A largely helical surface that mixes aromatic and aliphatic side chains with charged ones poses a double problem: a binder has to cover the greasy parts without cutting the charges off from water or a partner. Here that surface belongs to a DUF6483 family protein from Thermocaproicibacter melissae, and the design is a 67-residue minibinder. All the structures and binding effects that follow are computed, and none has been measured at the bench.

The target sequence is: MFYENDWVMRQINMLVQFAARVIFHKDTVEYDIEDESNLTDTDDLYLKIQKLLQEGKICEAEDLLFENRSDTEAYLTLALDFYQKLSKMSDEELEQHNFSRQEIYDGLKEVLFRFKGMPELPVEL

The starting binder, which cannot be placed on the target with confidence, is: QEEEESSSSSLFSSSSEDRLEYILREFLEMYREYQQDYPKNGGKEEEKKEIEFFLENFLFFIALLAQ

Predicted starting complex, target first:
């Protein structure tokens, strides 16, 4: 038997992994601030989103993510990291904050659909 | 080496053909890995859902490359 919530979670994880392999040539994606003495606009966005998530404001964090959309690899990394972290939350935690796994999947596909900055293919393949 | 005369006219340049081949390889590799991790005891309807999901994602990324 196939469980609906478990299946949606698997879809989210696989979509993130597929994007990571196709776009970034990696198995996973994680956003990191590389130079704390010179924060980029995407670094500032990341910090604001992390604060909203710590406050349980998931819908507001997603709204901020889309309001500050960019065609850079840094932004796409941030967005993939964001949805990957949401997918690890329990169903209870998501529902308490007016969010759902279907909304994770839909948001992730929307981010990928809007992305215009396709990186080059890996050379060692 | 890529074959430039594969089809008469292509929506893709030669670098786009390399990207298509790369995406197809990654799609097949991920599908193979998924089948190893996912039990086949869900019946034909769940297997159909899985195939449709992977195909949808493949077509989604192909559409991104065509832009």
């Amino acid at each position: 038997m196939f469980y609906e919530n478990d299946w949606v979670m698997r879809q989210i994880n696989m979509l993130v992994q597929f994007a990571a392999r196709v776009i970034f040539h990696k198995d996973t994606v994680e956003y990191d601030i590389e130079d704390e003495s010179n924060l980029t606009d995407t670094d500032d966005l990341y910090l604001k989103i992390q604060k909203l998530l710590q406050e349980g404001k998931i819908c507001e964090a997603e709204d901020l993510l889309f309001e500050n959309r960019s065609d850079t690899e840094a932004y796409l990394t941030l967005a993939l990291d964001f949805y990957q972290k949401l997918s690890k939350m329990s169903d209870e935690e998501l529902e308490q904050h007016n969010f759902s796994r279907q909304e994770i999947y839909d948001g992730l596909k929307e981010v990928l659909f809007r992305f215009k900055g396709m990186p080059e293919l890996p050379v060692e393949l | 080496q890529e074959e430039e005369e594969s089809s008469s006219s292509s929506l893709f340049s030669s670098s786009s053909e390399d990207r298509l081949e790369y995406i197809l390889r990654e799609f097949l590799e991920m599908y193979r890995e998924y089948q190893q991790d996912y039990p086949k005891n869900g019946g034909k309807e769940e297997e159909k859902k899985e195939i449709e999901f992977f195909l949808e994602n493949f077509l989604f990324f192909i559409a991104l490359l065509a832009q």

The E33D mutant's affinity is estimated to be close to that of the running best, for now the starting design. The replacement shortens an acid in the binder's second helix and keeps its charge, but neither version docks reliably enough to show contacts.

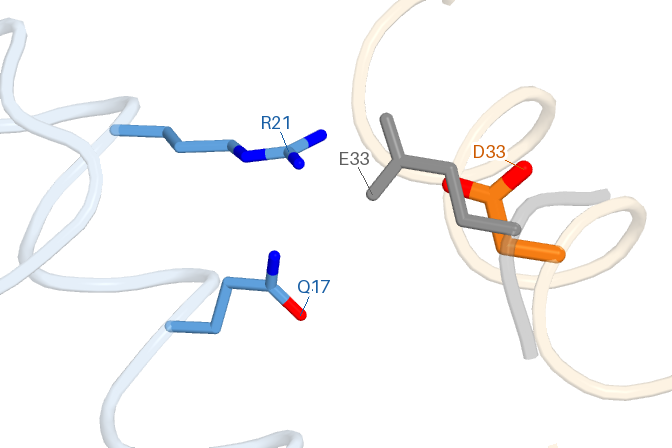
E33D beside target Gln17 and Arg21, with the old side chain gray, the new one orange and target residues blue. Only one of the repeated predictions is pictured each time, with dashes for its possible hydrogen bonds; the text counts only contacts that most of the models share.

In terms of predicted binding, S6G with S7T is neither a gain nor a loss. Glycine adds flexibility just before the binder's first helix and threonine adds a branch within it, yet the placement stays uncertain.

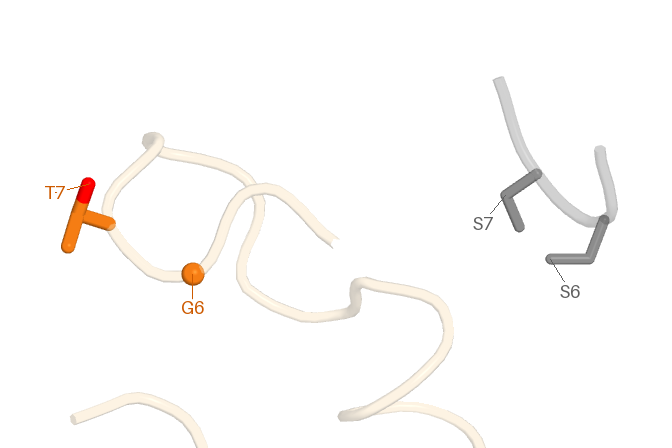
S6G and S7T, with the old binder laid onto the new pose and no target residue near enough to draw.

As a result of M30W, affinity is predicted to fall. A flexible side chain in the second helix becomes a bulky indole, though without a trustworthy pose the cause remains open.

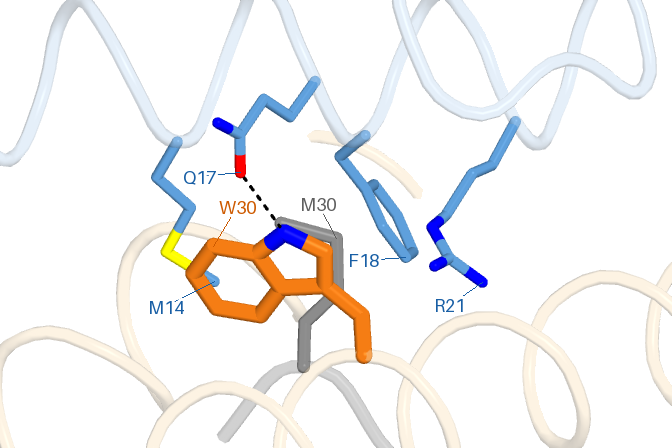
M30W with target Met14, Gln17, Phe18 and Arg21.

The computed effect of E26V on binding is positive. The binder now takes a definite position, with its Val26, in the second helix, against target Phe18, Arg21 and Val22. A small hydrocarbon probably suits this mostly greasy spot better than a carboxylate, which is costly to strip of water. This mutant becomes the running best.

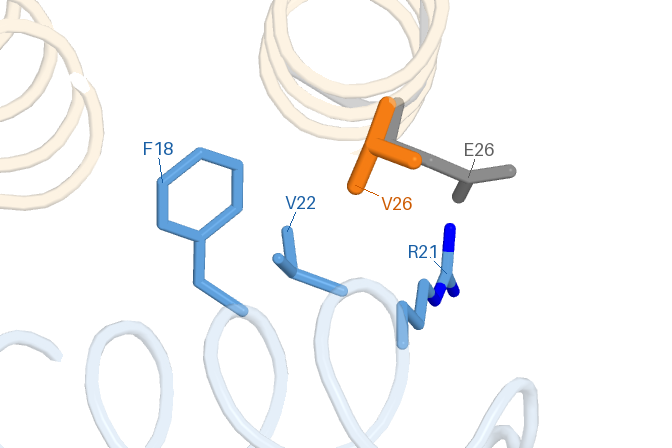
E26V with target Phe18, Arg21 and Val22.

With R19I, E33M and E56N together, estimated affinity is far below that of the running best. Binder Arg19 had rested on target Met118 and Leu121 and hydrogen-bonded to the Pro119 backbone. Binder Glu33 had formed a salt bridge with target Arg21, while binder Glu56 only grazed target Tyr105. The pose becomes unreliable, and the blame cannot be divided.

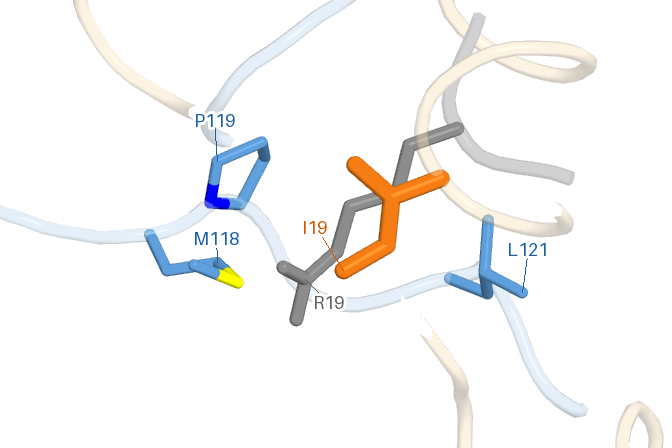
R19I with target Met118, Pro119 and Leu121.

For modelled binding, E33W with K49Y is a large step backward. Aromatic rings replace both the acid paired with target Arg21 and the third-helix lysine lying against target Trp7. Lost charge or added bulk could account for the binder no longer docking convincingly.

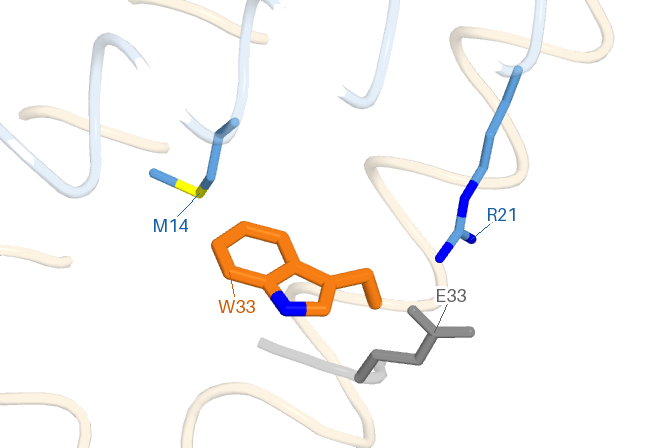
E33W, laid onto the earlier design's pose, with target Met14 and Arg21.

With Q67N, predicted affinity is neither gained nor lost. The shorter amide at the binder's C terminus gives up a hydrogen bond to the backbone of target Phe113, and binder Leu64 slips off that same residue. Both contacts therefore look dispensable.

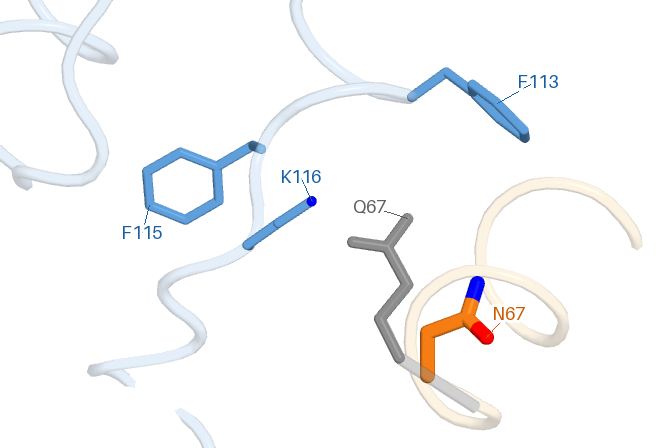
Q67N with target Phe113, Phe115 and Lys116.

The expected effect of F61S on binding is strongly negative. Binder Phe61, in the third helix, had covered target Phe18, Ala19 and Val22. Serine is too small and polar to fill that role, and the loss of a dependable pose suggests that the ring is an anchor.

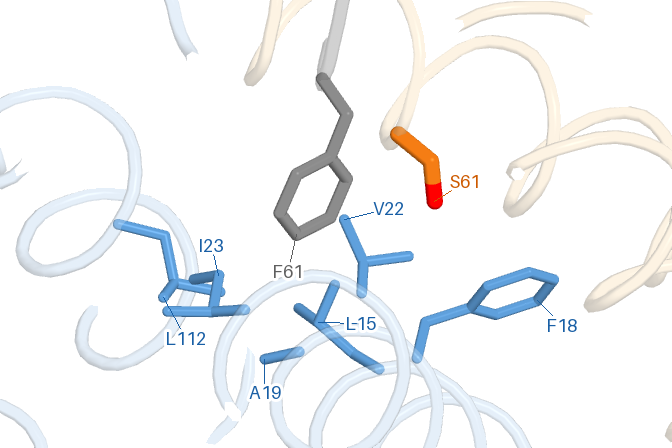
F61S with target Leu15, Phe18, Ala19, Val22, Ile23 and Leu112.

The mutant carrying Y34I and N57A has an estimated affinity near that of the running best. Binder Tyr34 had hydrogen-bonded to target Arg10 and leaned on it and Met14, whereas isoleucine merely brushes Met14. Binder Ala57 keeps the asparagine's contact with target Phe18, now joined by binder Phe54 and Phe58, and binder Glu50 pairs with target Arg10. Meanwhile binder Tyr38, Phe60 and Gln67 let go of target Arg10, Lys109 and Phe113, respectively. The exchanges seem to cancel, and neither replacement is kept.

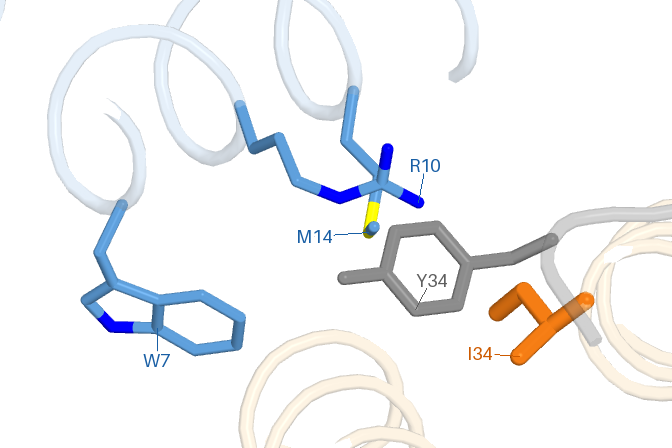
Y34I with target Trp7, Arg10 and Met14.

As far as predicted binding goes, L64S is neither an advance nor a setback. The leucine, late in the third helix, had sat against target Leu112 and Phe113. Serine hardly reaches them, and binder Gln67 loses its hydrogen bond, so this edge again appears to contribute little.

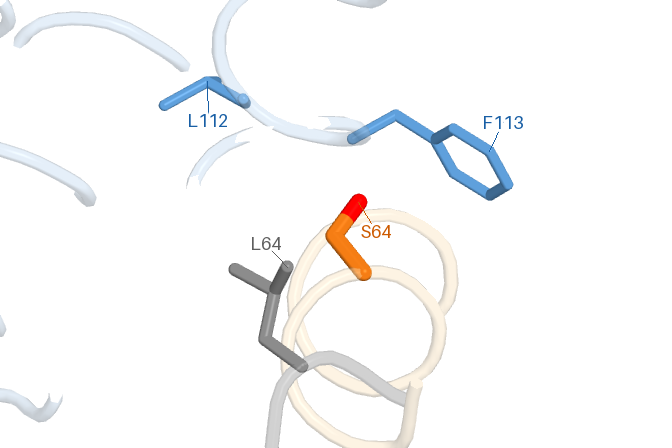
L64S with target Leu112 and Phe113.

After K49L, computed affinity is about unchanged. Leucine lies against target Trp7 as the lysine did, which suggests that the contact uses the lysine's hydrocarbon stem more than its charge. The running best still carries only E26V.

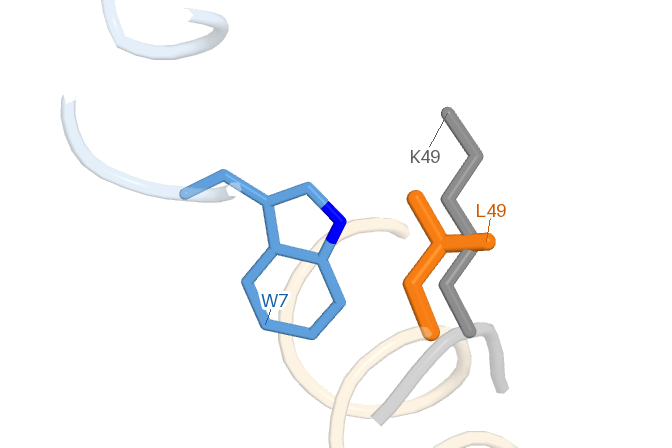
K49L with target Trp7.

The joint effect of E33Y, K49A and F53W on modelled binding is sharply negative. The replacements remove the acid facing target Arg21, trim the side chain on target Trp7, and enlarge a ring that had fitted against target Gln11, Met14 and Tyr105. No credible pose survives, and any of them could be responsible.

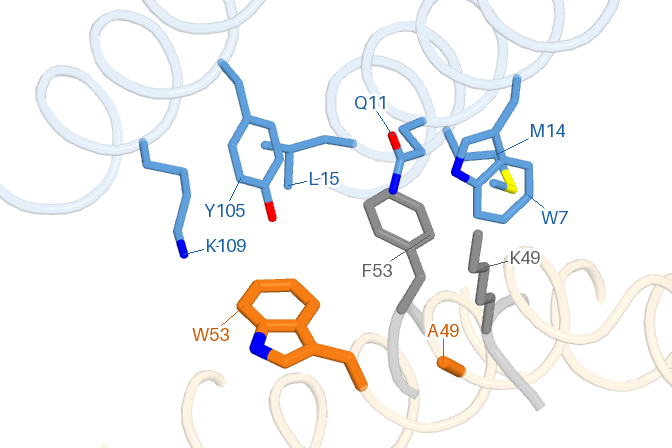
F53W and K49A, laid onto the earlier design's pose, with target Trp7, Gln11, Met14, Leu15, Tyr105 and Lys109.

The E33M mutant's affinity is estimated to be lower than that of the running best. Methionine is similar to glutamate in length but cannot form a salt bridge with target Arg21, and this change alone unsettles the pose. The charge pair thus seems to matter, and its loss probably contributed in the combined mutants that removed it.

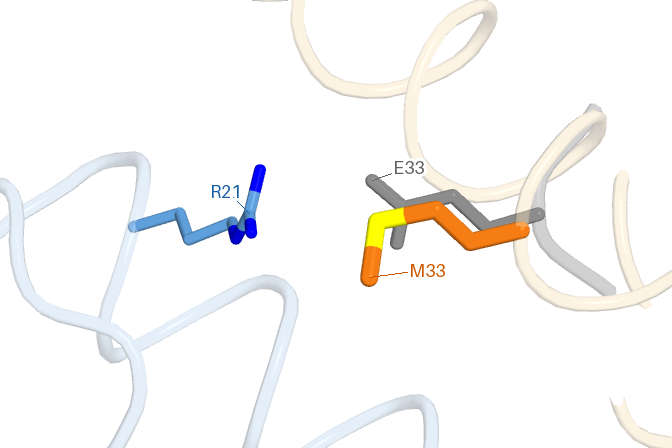
E33M with target Arg21.

In terms of expected binding, R19F is a major step backward. A phenyl ring at this second-helix position cannot reproduce the arginine's hydrogen bond to the target Pro119 backbone, and it may fit less easily along target Met118 and Leu121. The docking becomes too uncertain to tell which matters.

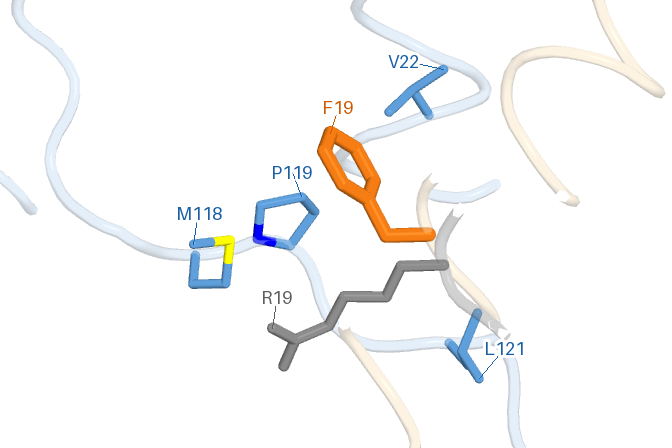
R19F, laid onto the earlier design's pose, with target Val22, Met118, Pro119 and Leu121.

As a result of S8A and F54L, a great deal of predicted affinity is gained. Binder residue 8 has no lasting target contact in either form, while binder residue 54, in the third helix, moves from target Met14 to Phe18. Binder Tyr34 and Tyr38 leave target Arg10, the former to hydrogen-bond with target Gln17. Binder Glu50 makes a salt bridge with target Arg10, and binder Glu46 meets target Trp7. The smaller leucine may let the helices settle better, and alanine may steady the first helix, but neither is tested alone. Both pass into the running best.

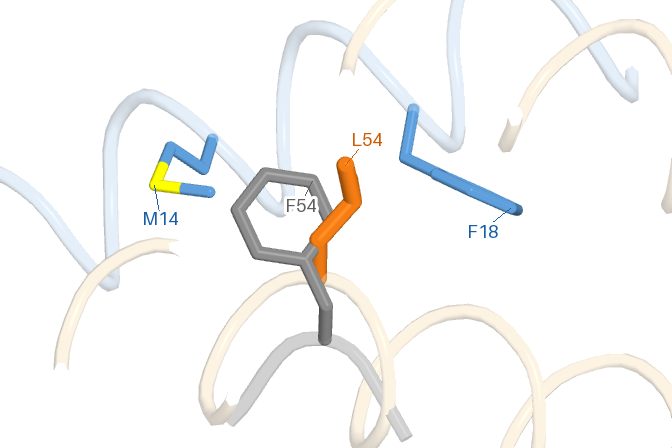
F54L with target Met14 and Phe18.

The effect of L64M on computed binding is strongly negative. Methionine holds target Leu112 but loses Phe113. Farther off, binder Glu56 drops a hydrogen bond to target Gln11, and binder Arg19 gains packing against target Pro119. Since serine was tolerated here in the earlier background, losing target Phe113 is an unlikely explanation, and the contacts do not really account for so large a penalty.

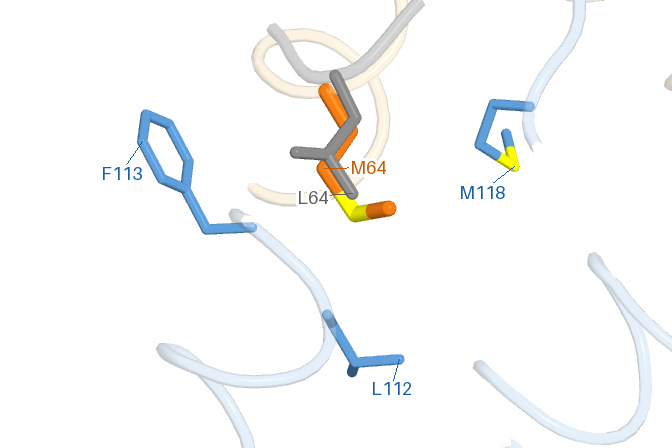
L64M with target Leu112, Phe113 and Met118.

The L65Y mutant's affinity is estimated to be higher than that of the running best. Near the end of the third helix, leucine had only skimmed target Met118, whereas tyrosine rests against target Pro119. Aromatic rings pair well with proline, which may explain the gain. Binder Phe61 also reaches target Leu15, although binder Arg19 loses its hydrogen bond to the target backbone. The replacement is carried forward.

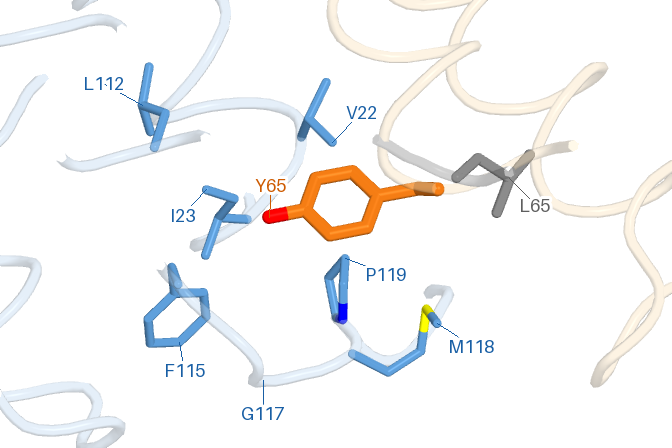
L65Y with target residues including Leu112, Phe115, Met118 and Pro119.

For predicted binding, R19F in this new background is a step backward. The arginine had lain along target Met118 and Leu121, while the ring scarcely meets target Pro119, and binder Phe61 comes away from target Leu15. With the hydrogen bond already gone, the penalty points to the fit of the long, flexible side chain.

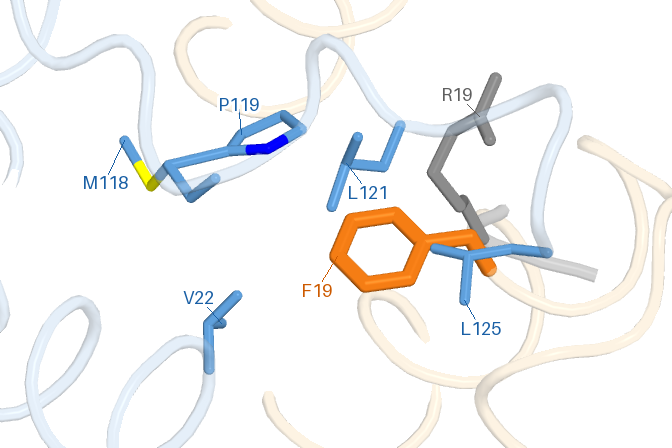
R19F with target Val22, Met118, Pro119, Leu121 and Leu125.

Through S7T, L11F and Y22R, modelled affinity is gained. Previously idle positions in the first helix now engage, with binder Thr7 on target Phe24 and binder Phe11 on target Val22 and Ile23. Alongside them, binder Ala8 meets target Phe24 and Glu73, and binder Phe12 meets target Ile23.

In the second helix, binder Tyr22 had hydrogen-bonded to target His25 and the Arg21 backbone while touching target Val22, His25, Leu121 and Pro122. The arginine instead lies on target Val22 and bonds to its backbone. Binder Arg19 leaves target Met118 and Leu121, and binder Phe61 leaves target Leu15. The new hydrophobic coverage plausibly outweighs these losses, though no single replacement can take the credit. All three are kept.

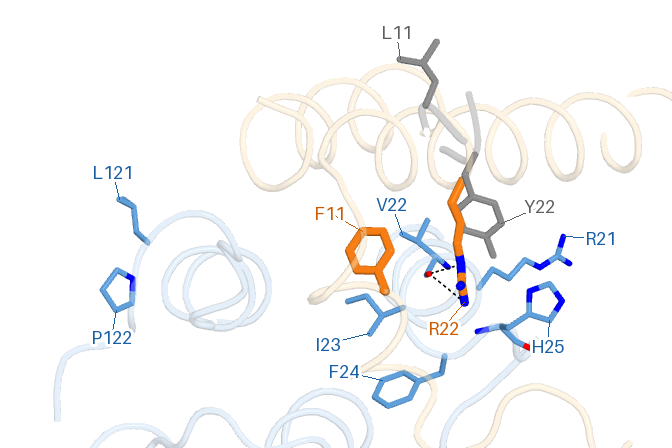
Y22R and L11F with target Arg21, Val22, Ile23, Phe24, His25, Leu121 and Pro122.

That mutant is the best design overall, combining S7T, S8A, L11F, Y22R, E26V, F54L and L65Y. It is predicted to bind far better than the start, through a confidently modelled interface.

Its sequence is: QEEEESTASSFFSSSSEDRLERILRVFLEMYREYQQDYPKNGGKEEEKKEIEFLLENFLFFIALYAQ

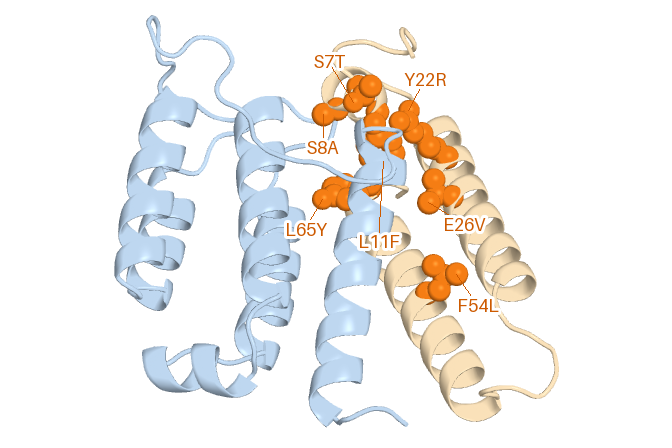
The whole final complex, with the target pale blue, the binder pale orange and the side chains that differ from the start as orange spheres.

Above all, the predictions favor hydrophobic cover over target Phe18, Val22 and Ile23. On the binder, that means a small nonpolar residue at 26 and a phenyl ring at 61, supported by Ile23, Phe27 and Met30. They also favor binder Leu54 together with Ala8, and Thr7, Phe11 and Arg22 as a set that extends the interface toward target Phe24. Tyrosine is preferred to leucine at binder position 65, where it ends up hydrogen-bonded to the target Leu112 backbone. Around this core, the favored design meets the target's arginines with acids, binder Glu33 for target Arg21 and binder Glu50 for target Arg10, although only the former is tested directly.

The predictions argue against a neutral residue at binder position 33, serine at 61, methionine at 64 and, in the starting background, tryptophan at 30. They also disfavor phenylalanine at binder position 19, at least while the arginine there touches the target. Binder positions 49 and 67 look more forgiving, accepting leucine and asparagine, respectively, with little predicted change.